Shaping a nanobody against a RidA family protein

The target is a RidA family protein from Alphaproteobacteria. The site combines a loop and its adjoining helix with a nearby strand and a loop near the start of the chain.

Target sequence: MKNTAQMRAVNPADINIPNISQAVLVESGKLLFLSGHVPLREDGSIAGPSLEDQLEQAFLNLKATLHAADADFSNVARMTIYIRNLSTTDLAIIRAVRDRHIHHRRPPASALIGVAELYNPDVRVEIDAIAAIA

Starting nanobody: QVQLVESGGGLVQAGGSLRLSCAASGYISSIYQMGWYRQAPGKERELVAGISIGDGLTYYADSVKGRFTISRDNAKNTVYLQMNSLKPEDTAVYYCAAFIVGFGFAEYWGQGTQVTVSS

Here is the predicted structure of the unmutated complex.
Amino acid sequence: MKNTAQMRAVNPADINIPNISQAVLVESGKLLFLSGHVPLREDGSIAGPSLEDQLEQAFLNLKATLHAADADFSNVARMTIYIRNLSTTDLAIIRAVRDRHIHHRRPPASALIGVAELYNPDVRVEIDAIAAIA
Amino acid sequence: QVQLVESGGGLVQAGGSLRLSCAASGYISSIYQMGWYRQAPGKERELVAGISIGDGLTYYADSVKGRFTISRDNAKNTVYLQMNSLKPEDTAVYYCAAFIVGFGFAEYWGQGTQVTVSS
């Protein structure tokens, strides 16, 4: 067990969305605010061009930042995924890749947001997060 | 919750046409996008076509562009997939999916309808 903060999911009684908490209450620990992560490889190239490859790389980059704080995805309280051109995007790919990385027993609070542009025209996805650590 | 019911599948000869329907019911006001996916035996489920409910924009897998058309009947909360120039490789179970906003993002799937294209 790397870092353990006290967190719990808070959901209205009749709301049950798989792999999403409506809220996550951080009851103890320190907050770690993660920058937006884009699908850059270690050599500076942009992953892809497929959305799935970009999502996977962005999650791997997020994982590396969590590991630098001795944390992992079980520490993530909230996650926001920004997608360029969301209205013409295969949303099932987003859920499939996300669900391979998140903590399932207490899933993060989540937002999925369509944006007009990200910093580079070849970038289709950016992900930020807030985590809680001991 | 959202319920999705597909219909229109069946057996057709190569070069033929079929029209699939997906009727949505239940909590439909927050559906952001609907789409058709397919799964052939031994393969992963893949996108066929999608339509954004708000702006009506459509998108397609490369393998079906020019042959398949997705459309929506606003009054009936139904999406359609017109499949023309069918090929044996289009043989699959076709699933309707709805993607919801408002409480995070969620997905709902229909039961699937079989499409079989014989040579």

Residues are numbered sequentially along each chain, not by an antibody scheme. All structures and binding outcomes here are computational estimates, and none has been measured. Each round makes changes to the nanobody that is best so far, called the reference, and is compared with it.

1. Q: Is Gln33Leu + Phe105Tyr + Tyr108Pro worth pursuing for binding? Gln33 in CDR1 hydrogen-bonds to the target's Thr89 backbone and touches Leu91. In CDR3, Phe105 lies against target Arg95 and Leu112, and Tyr108 grazes Ile17. A: No, it is predicted to bind far worse. No reliable pose emerges. Losing a hydrogen bond, adding a hydroxyl or constraining the loop with proline could each be responsible.

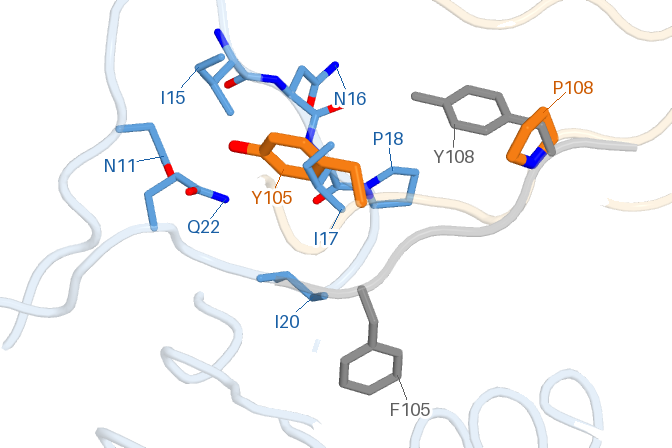
Phe105Tyr + Tyr108Pro laid onto the reference pose near target Ile17, Ile20 and Gln22, with old side chains gray, new ones orange and target residues blue. Each close-up shows one of several predicted models, with close polar atoms joined by dashes; the text counts only contacts that most of the models share.

2. Q: I only have budget for variants predicted to improve binding. Does Gly104Tyr + Tyr108Val qualify? These CDR3 residues make only light contact, Gly104 with target Ile20, Gln22 and Ser110, and Tyr108 with Ile17. A: It doesn't; predicted binding drops sharply. Tyr104 settles against target Ile20 and Ser110 through Leu112, but Val108 makes no lasting contact and binder Tyr32 loses Leu86 and Ser87. The added bulk may shift the whole nanobody.

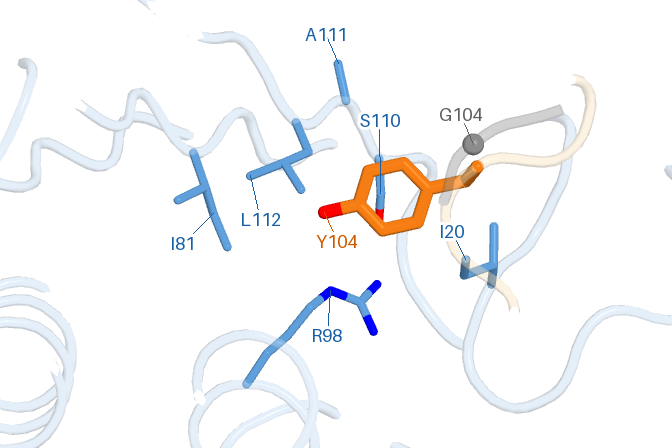
Gly104Tyr with target Ile20, Ser110, Ala111 and Leu112.

3. Q: Quick sanity check on Gly104Ile alone, at the same lightly touching glycine: gain, loss, or wash? A: A predicted loss. Ile104 only brushes target Ile17 and Gln22, while binder Phe103 loses its backbone hydrogen bond to Gln22. This stretch of CDR3 probably depends on glycine's small size or flexibility.

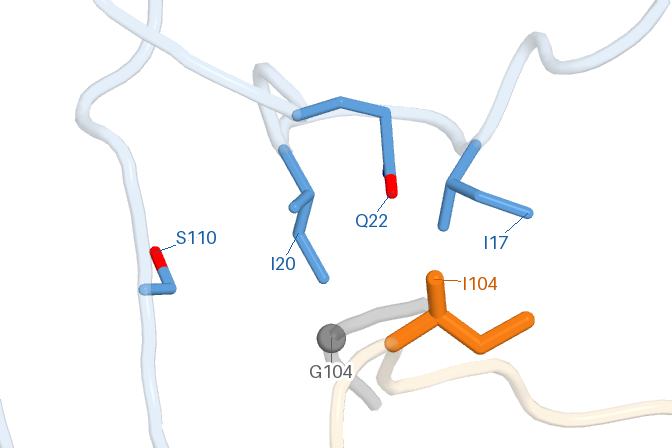
Gly104Ile with target Ile17, Ile20, Gln22 and Ser110.

4. Q: Does Ser52Asn + Thr58Ile + Phe99Tyr damage the interface? In CDR2, Ser52 rests on target Ser87 and Thr58 has no consistent contact. Phe99 in CDR3 covers target Leu91 and Ala92. A: Yes, predicted binding suffers badly, and the nanobody cannot be placed with confidence. A hydroxyl may suit that nonpolar patch poorly, though any of the changes could be at fault.

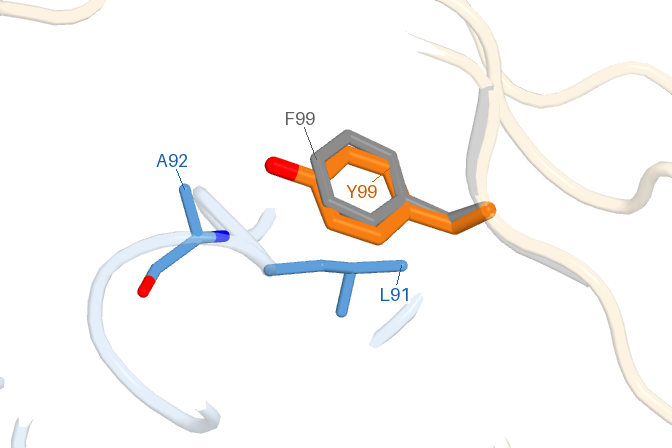
Phe99Tyr laid onto the reference pose beside target Leu91 and Ala92.

5. Q: Is Ser52Thr + Leu57Asp + Gly102Ala expected to let the binder engage more strongly? In CDR2, Ser52 touches target Ser87 and Leu57 touches Thr88, while Gly102 in CDR3 has no regular partner. A: Yes, more strongly in the prediction, and this becomes the reference. Thr52 hydrogen-bonds to the target's Ser87 backbone, and Asp57 bonds to Ser87 as binder Asp55 lets go. Ala102 still has no partner. Polar side chains plausibly suit this hydroxyl-rich loop, but the credit belongs to the set.

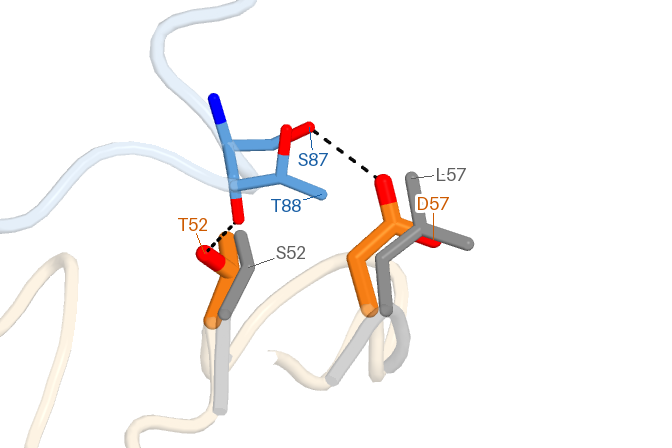
Leu57Asp + Ser52Thr with target Ser87 and Thr88.

6. Q: How would you tag Tyr59Phe: better, worse or tie? Tyr59 in CDR2 lies along target Thr88, Thr89 and Asp90 and hydrogen-bonds to the Thr89 backbone. A: Better, as modelled, so it is carried forward. Phe59 keeps the packing without the hydrogen bond. The hydroxyl may have cost more to strip of water than its bond repaid.

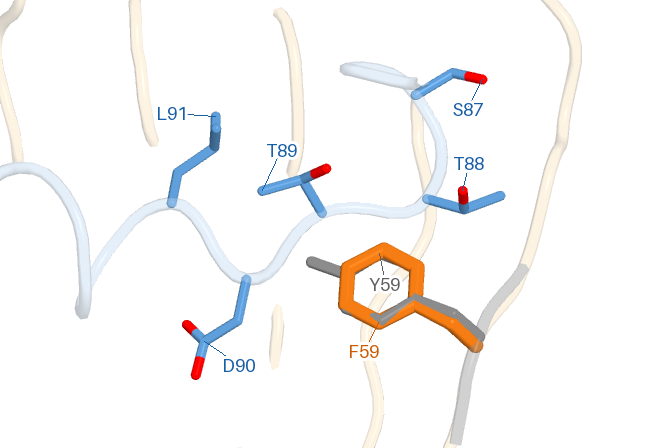
Tyr59Phe with target Thr88, Thr89 and Asp90.

7. Q: Is Tyr108Ala worth pursuing for binding? This CDR3 tyrosine only skims target Ile17. A: No, it is expected to bind worse. Ala108 loses that contact and framework Trp109 comes off target Ala92, although binder Gln33 gains a bond to the Leu91 backbone. The ring may help support the base of CDR3.

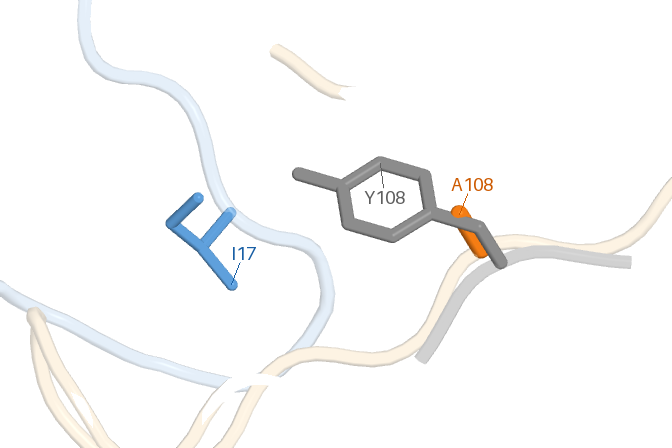
Tyr108Ala beside target Ile17.

8. Q: On a budget reserved for variants expected to bind better, does Ser29Asp + Ser30Leu qualify? Neither CDR1 serine is in steady contact with the target. A: It qualifies; predicted binding goes up, and both changes join the reference. The new residues also stay off the target, so contacts don't explain the gain.

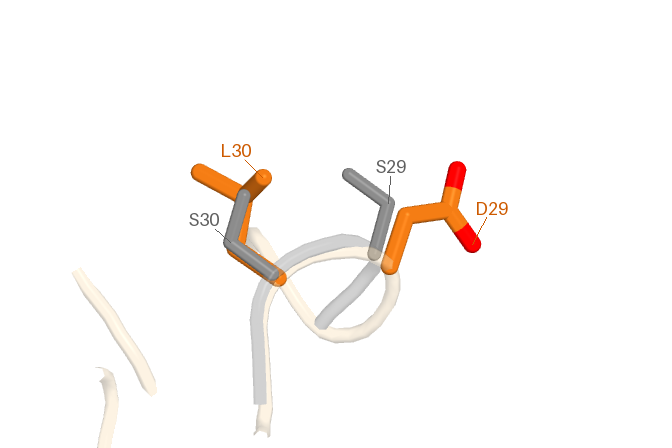
Ser29Asp + Ser30Leu, with no target residue close enough to draw.

9. Q: Gain, loss, or wash for Tyr32Arg + Phe99Ser? Tyr32 in CDR1 sits against target Leu86 and Leu91 and hydrogen-bonds to the Ser87 backbone. Phe99 covers target Leu91 and Ala92. A: A large predicted loss, with no dependable pose. Replacing both rings with polar groups probably leaves the target's Leu91 without its hydrophobic cover.

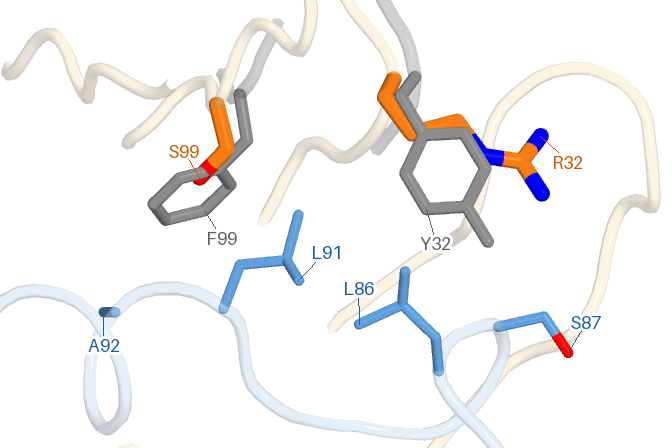
Tyr32Arg + Phe99Ser with target Leu86, Ser87, Leu91 and Ala92.

10. Q: Can you tell me whether Asp57Glu + Phe99Leu harms the interface? Asp57 bonds to target Ser87 and touches Thr88, and Phe99 spans Leu91 and Ala92. A: Yes, binding is expected to suffer greatly. Glu57 keeps only target Thr88, with binder Asp55 taking back the Ser87 bond. Leu99 keeps only target Leu91, and binder Trp109 leaves Ala92. Leucine may be a poor substitute for the flat ring, though it is not tested alone.

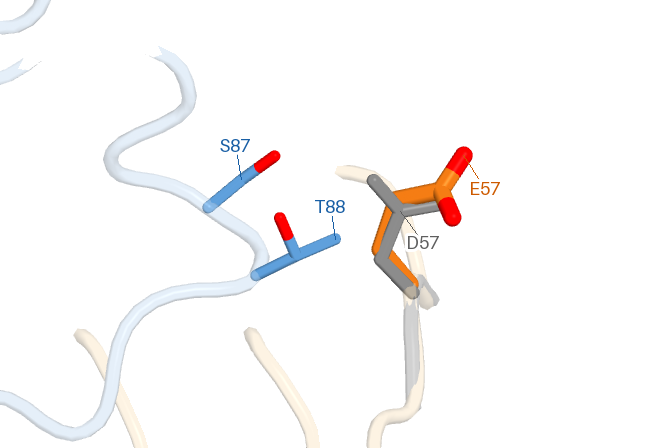
Asp57Glu with target Ser87 and Thr88.

11. Q: Will Asp55Ser + Asp57Ala strengthen the modelled engagement? In CDR2, Asp55 grazes target Ser87, while Asp57 bonds to it and touches Thr88. A: No, predicted binding is about as strong, and the reference stays. Ser55 and Ala57 make only glancing contact with the target loop, suggesting that the Asp57 hydrogen bond is dispensable.

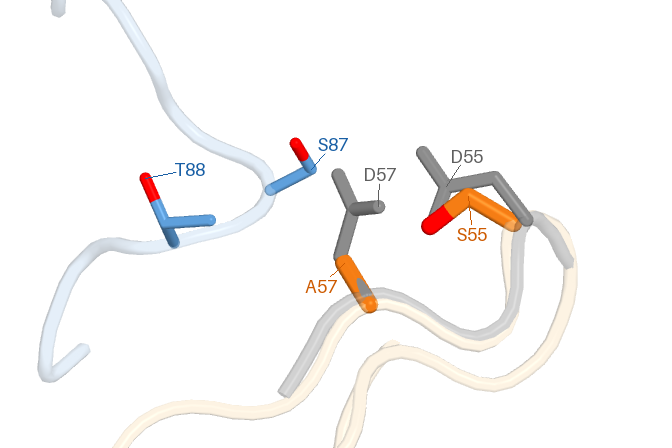
Asp57Ala + Asp55Ser with target Ser87 and Thr88.

12. Q: Better, worse or tie for Phe99Leu + Phe105Ile + Glu107Asp, all in CDR3? Phe99 covers target Leu91 and Ala92. Phe105 contacts target Leu91, Ile94, Arg95 and Leu112, and Glu107 rests on Arg95 near the like-charged Asp99. A: Far worse, by prediction. Leu99 and Ile105 keep their packing partners, and Asp107 forms a salt bridge with target Arg95. However, binder Tyr32 and Phe103 lose hydrogen bonds and Ala106 leaves target Ile17. Smaller side chains may seat the loop differently.

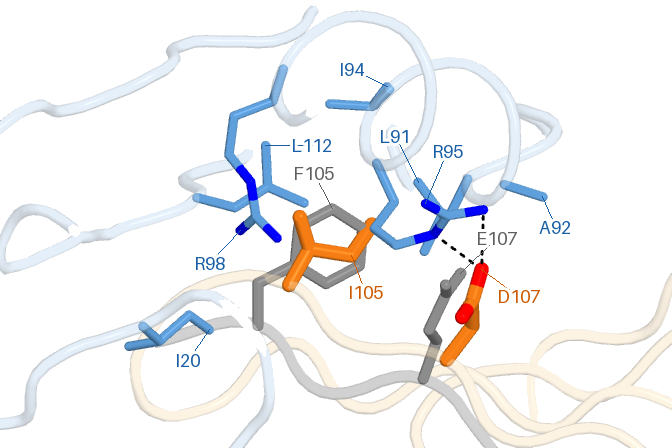
Phe105Ile + Glu107Asp with target Leu91, Ile94, Arg95, Arg98 and Leu112.

13. Q: Is Phe99Ile alone worth pursuing, in place of the ring over target Leu91 and Ala92? A: No, it is predicted to bind far worse. Ile99 and framework Trp109 both lose target Ala92, and binder Tyr32 loses its bond to Ser87. This isolates position 99, where hydrophobicity alone seems insufficient and phenylalanine's shape probably matters.

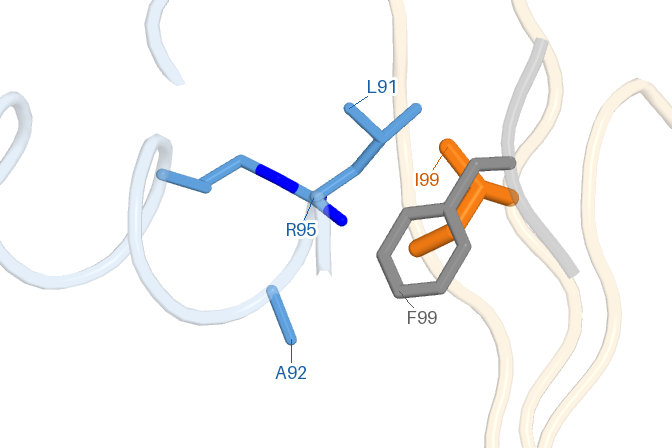
Phe99Ile with target Leu91, Ala92 and Arg95.

14. Q: If only a predicted gain in binding earns a place in the budget, does Gly104Glu + Ala106Glu qualify? In CDR3, Gly104 brushes target Ile20 and Ser110 through Leu112, and Ala106 sits on Ile17. A: It doesn't; computed binding falls steeply. Glu104 gains a salt bridge to target Arg95 and Glu106 still touches Ile17, but binder Phe103 loses its Gln22 bond and Phe105 loses Ile94. Crowding, or charge beside nonpolar residues, may outweigh the bridge.

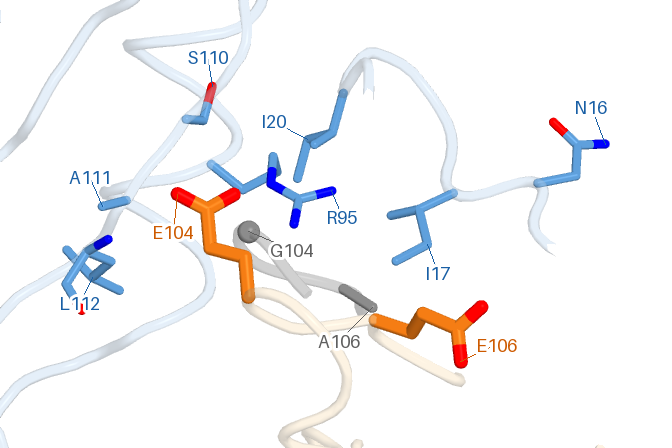
Gly104Glu + Ala106Glu with target Ile17, Ile20, Arg95 and Leu112.

15. Q: Quick check on Thr52Ser: gain, loss, or wash? Thr52 touches target Ser87 and bonds to its backbone. A: A predicted wash, so threonine stays. Ser52 keeps the contact without the hydrogen bond, which suggests that this bond alone does not account for the gain in round 5.

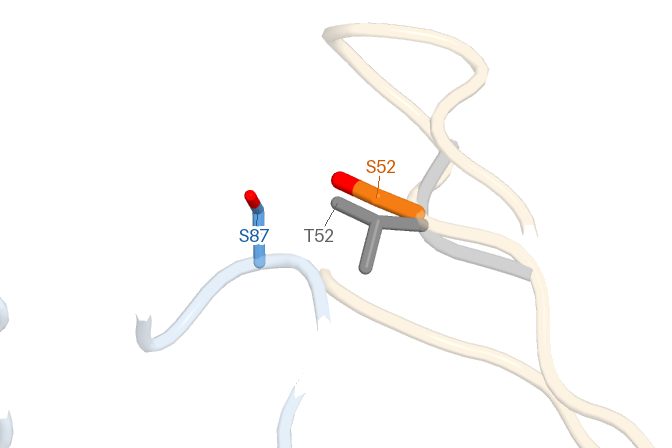
Thr52Ser beside target Ser87.

16. Q: Would Thr52Asp + Phe103Tyr + Glu107Ile damage the interface? Thr52 bonds to target Ser87, the Phe103 backbone bonds to Gln22, and Glu107 lies on Arg95. A: Yes, predicted binding suffers heavily. Tyr103 keeps its bond and adds packing on target Ile15 and Gln22, but Asp52 forms no bond to Ser87, and Ile107 offers Arg95 no opposite charge. Repulsion among the binder's Asp52, Asp55 and Asp57 may also contribute.

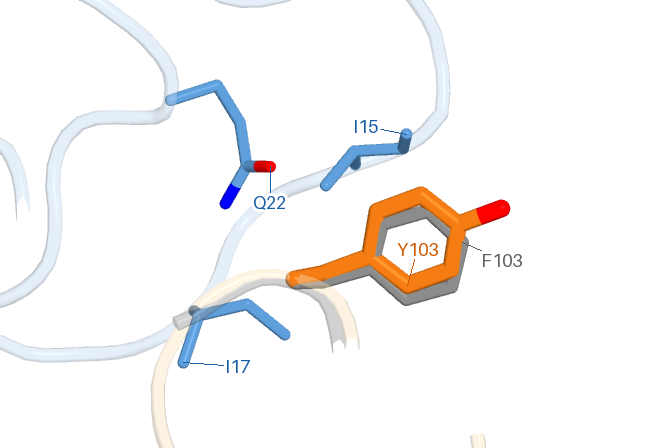
Phe103Tyr with target Ile15, Ile17 and Gln22.

17. Q: Is Gln33Met + Phe103Asn predicted to let the binder engage more strongly? Gln33 touches target Leu91 and bonds to the Thr89 backbone, while the Phe103 backbone bonds to Gln22. A: No, less strongly in the model. Asn103 preserves its bond. Met33 contacts target Ser87 and Leu91 but gives up the Thr89 bond, a plausible cost that cannot be separated from losing the Phe103 ring.

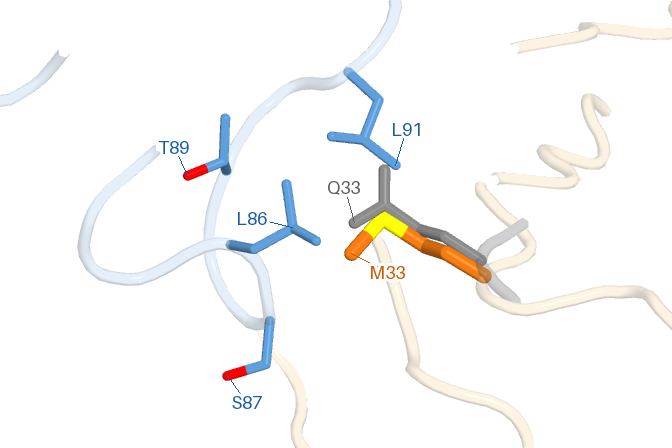
Gln33Met with target Leu86, Ser87, Thr89 and Leu91.

The best design is the one from round 8, carrying Ser29Asp + Ser30Leu + Ser52Thr + Leu57Asp + Tyr59Phe + Gly102Ala. It has a confidently modelled interface and is predicted to bind far better than the start.

Final nanobody: QVQLVESGGGLVQAGGSLRLSCAASGYIDLIYQMGWYRQAPGKERELVAGITIGDGDTFYADSVKGRFTISRDNAKNTVYLQMNSLKPEDTAVYYCAAFIVAFGFAEYWGQGTQVTVSS

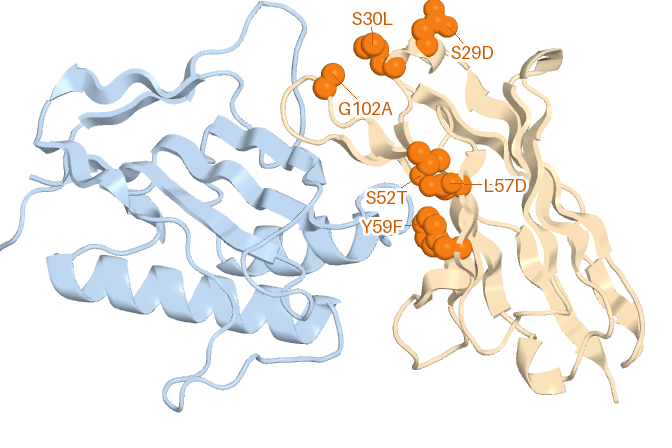
The final complex, with the target pale blue, the binder pale orange and side chains that differ from the start as orange spheres.

So what does this target want? The predictions favor aromatic cover for its Leu91, Ala92, Ile94 and Leu112, supplied by binder Tyr32, Phe99, Phe105 and Trp109, with the clearest evidence for Phe99. Along the target loop from Ser87 to Asp90, they favor phenylalanine over tyrosine at binder position 59, while serine or threonine serves at 52 and small side chains are tolerated at 55 and 57. The best design also keeps hydrogen bonds from binder Gln33 to target Thr89 and from framework Tyr37 to Asp90, and places Glu107 against Arg95, though none is tested alone.

In CDR3, the predictions favor glycine at 104 and tyrosine at 108, however light their contacts look. They argue against swapping the Phe99 ring for a branched side chain, adding bulk at 104, or chasing a salt bridge to target Arg95 at the expense of the loop's existing fit.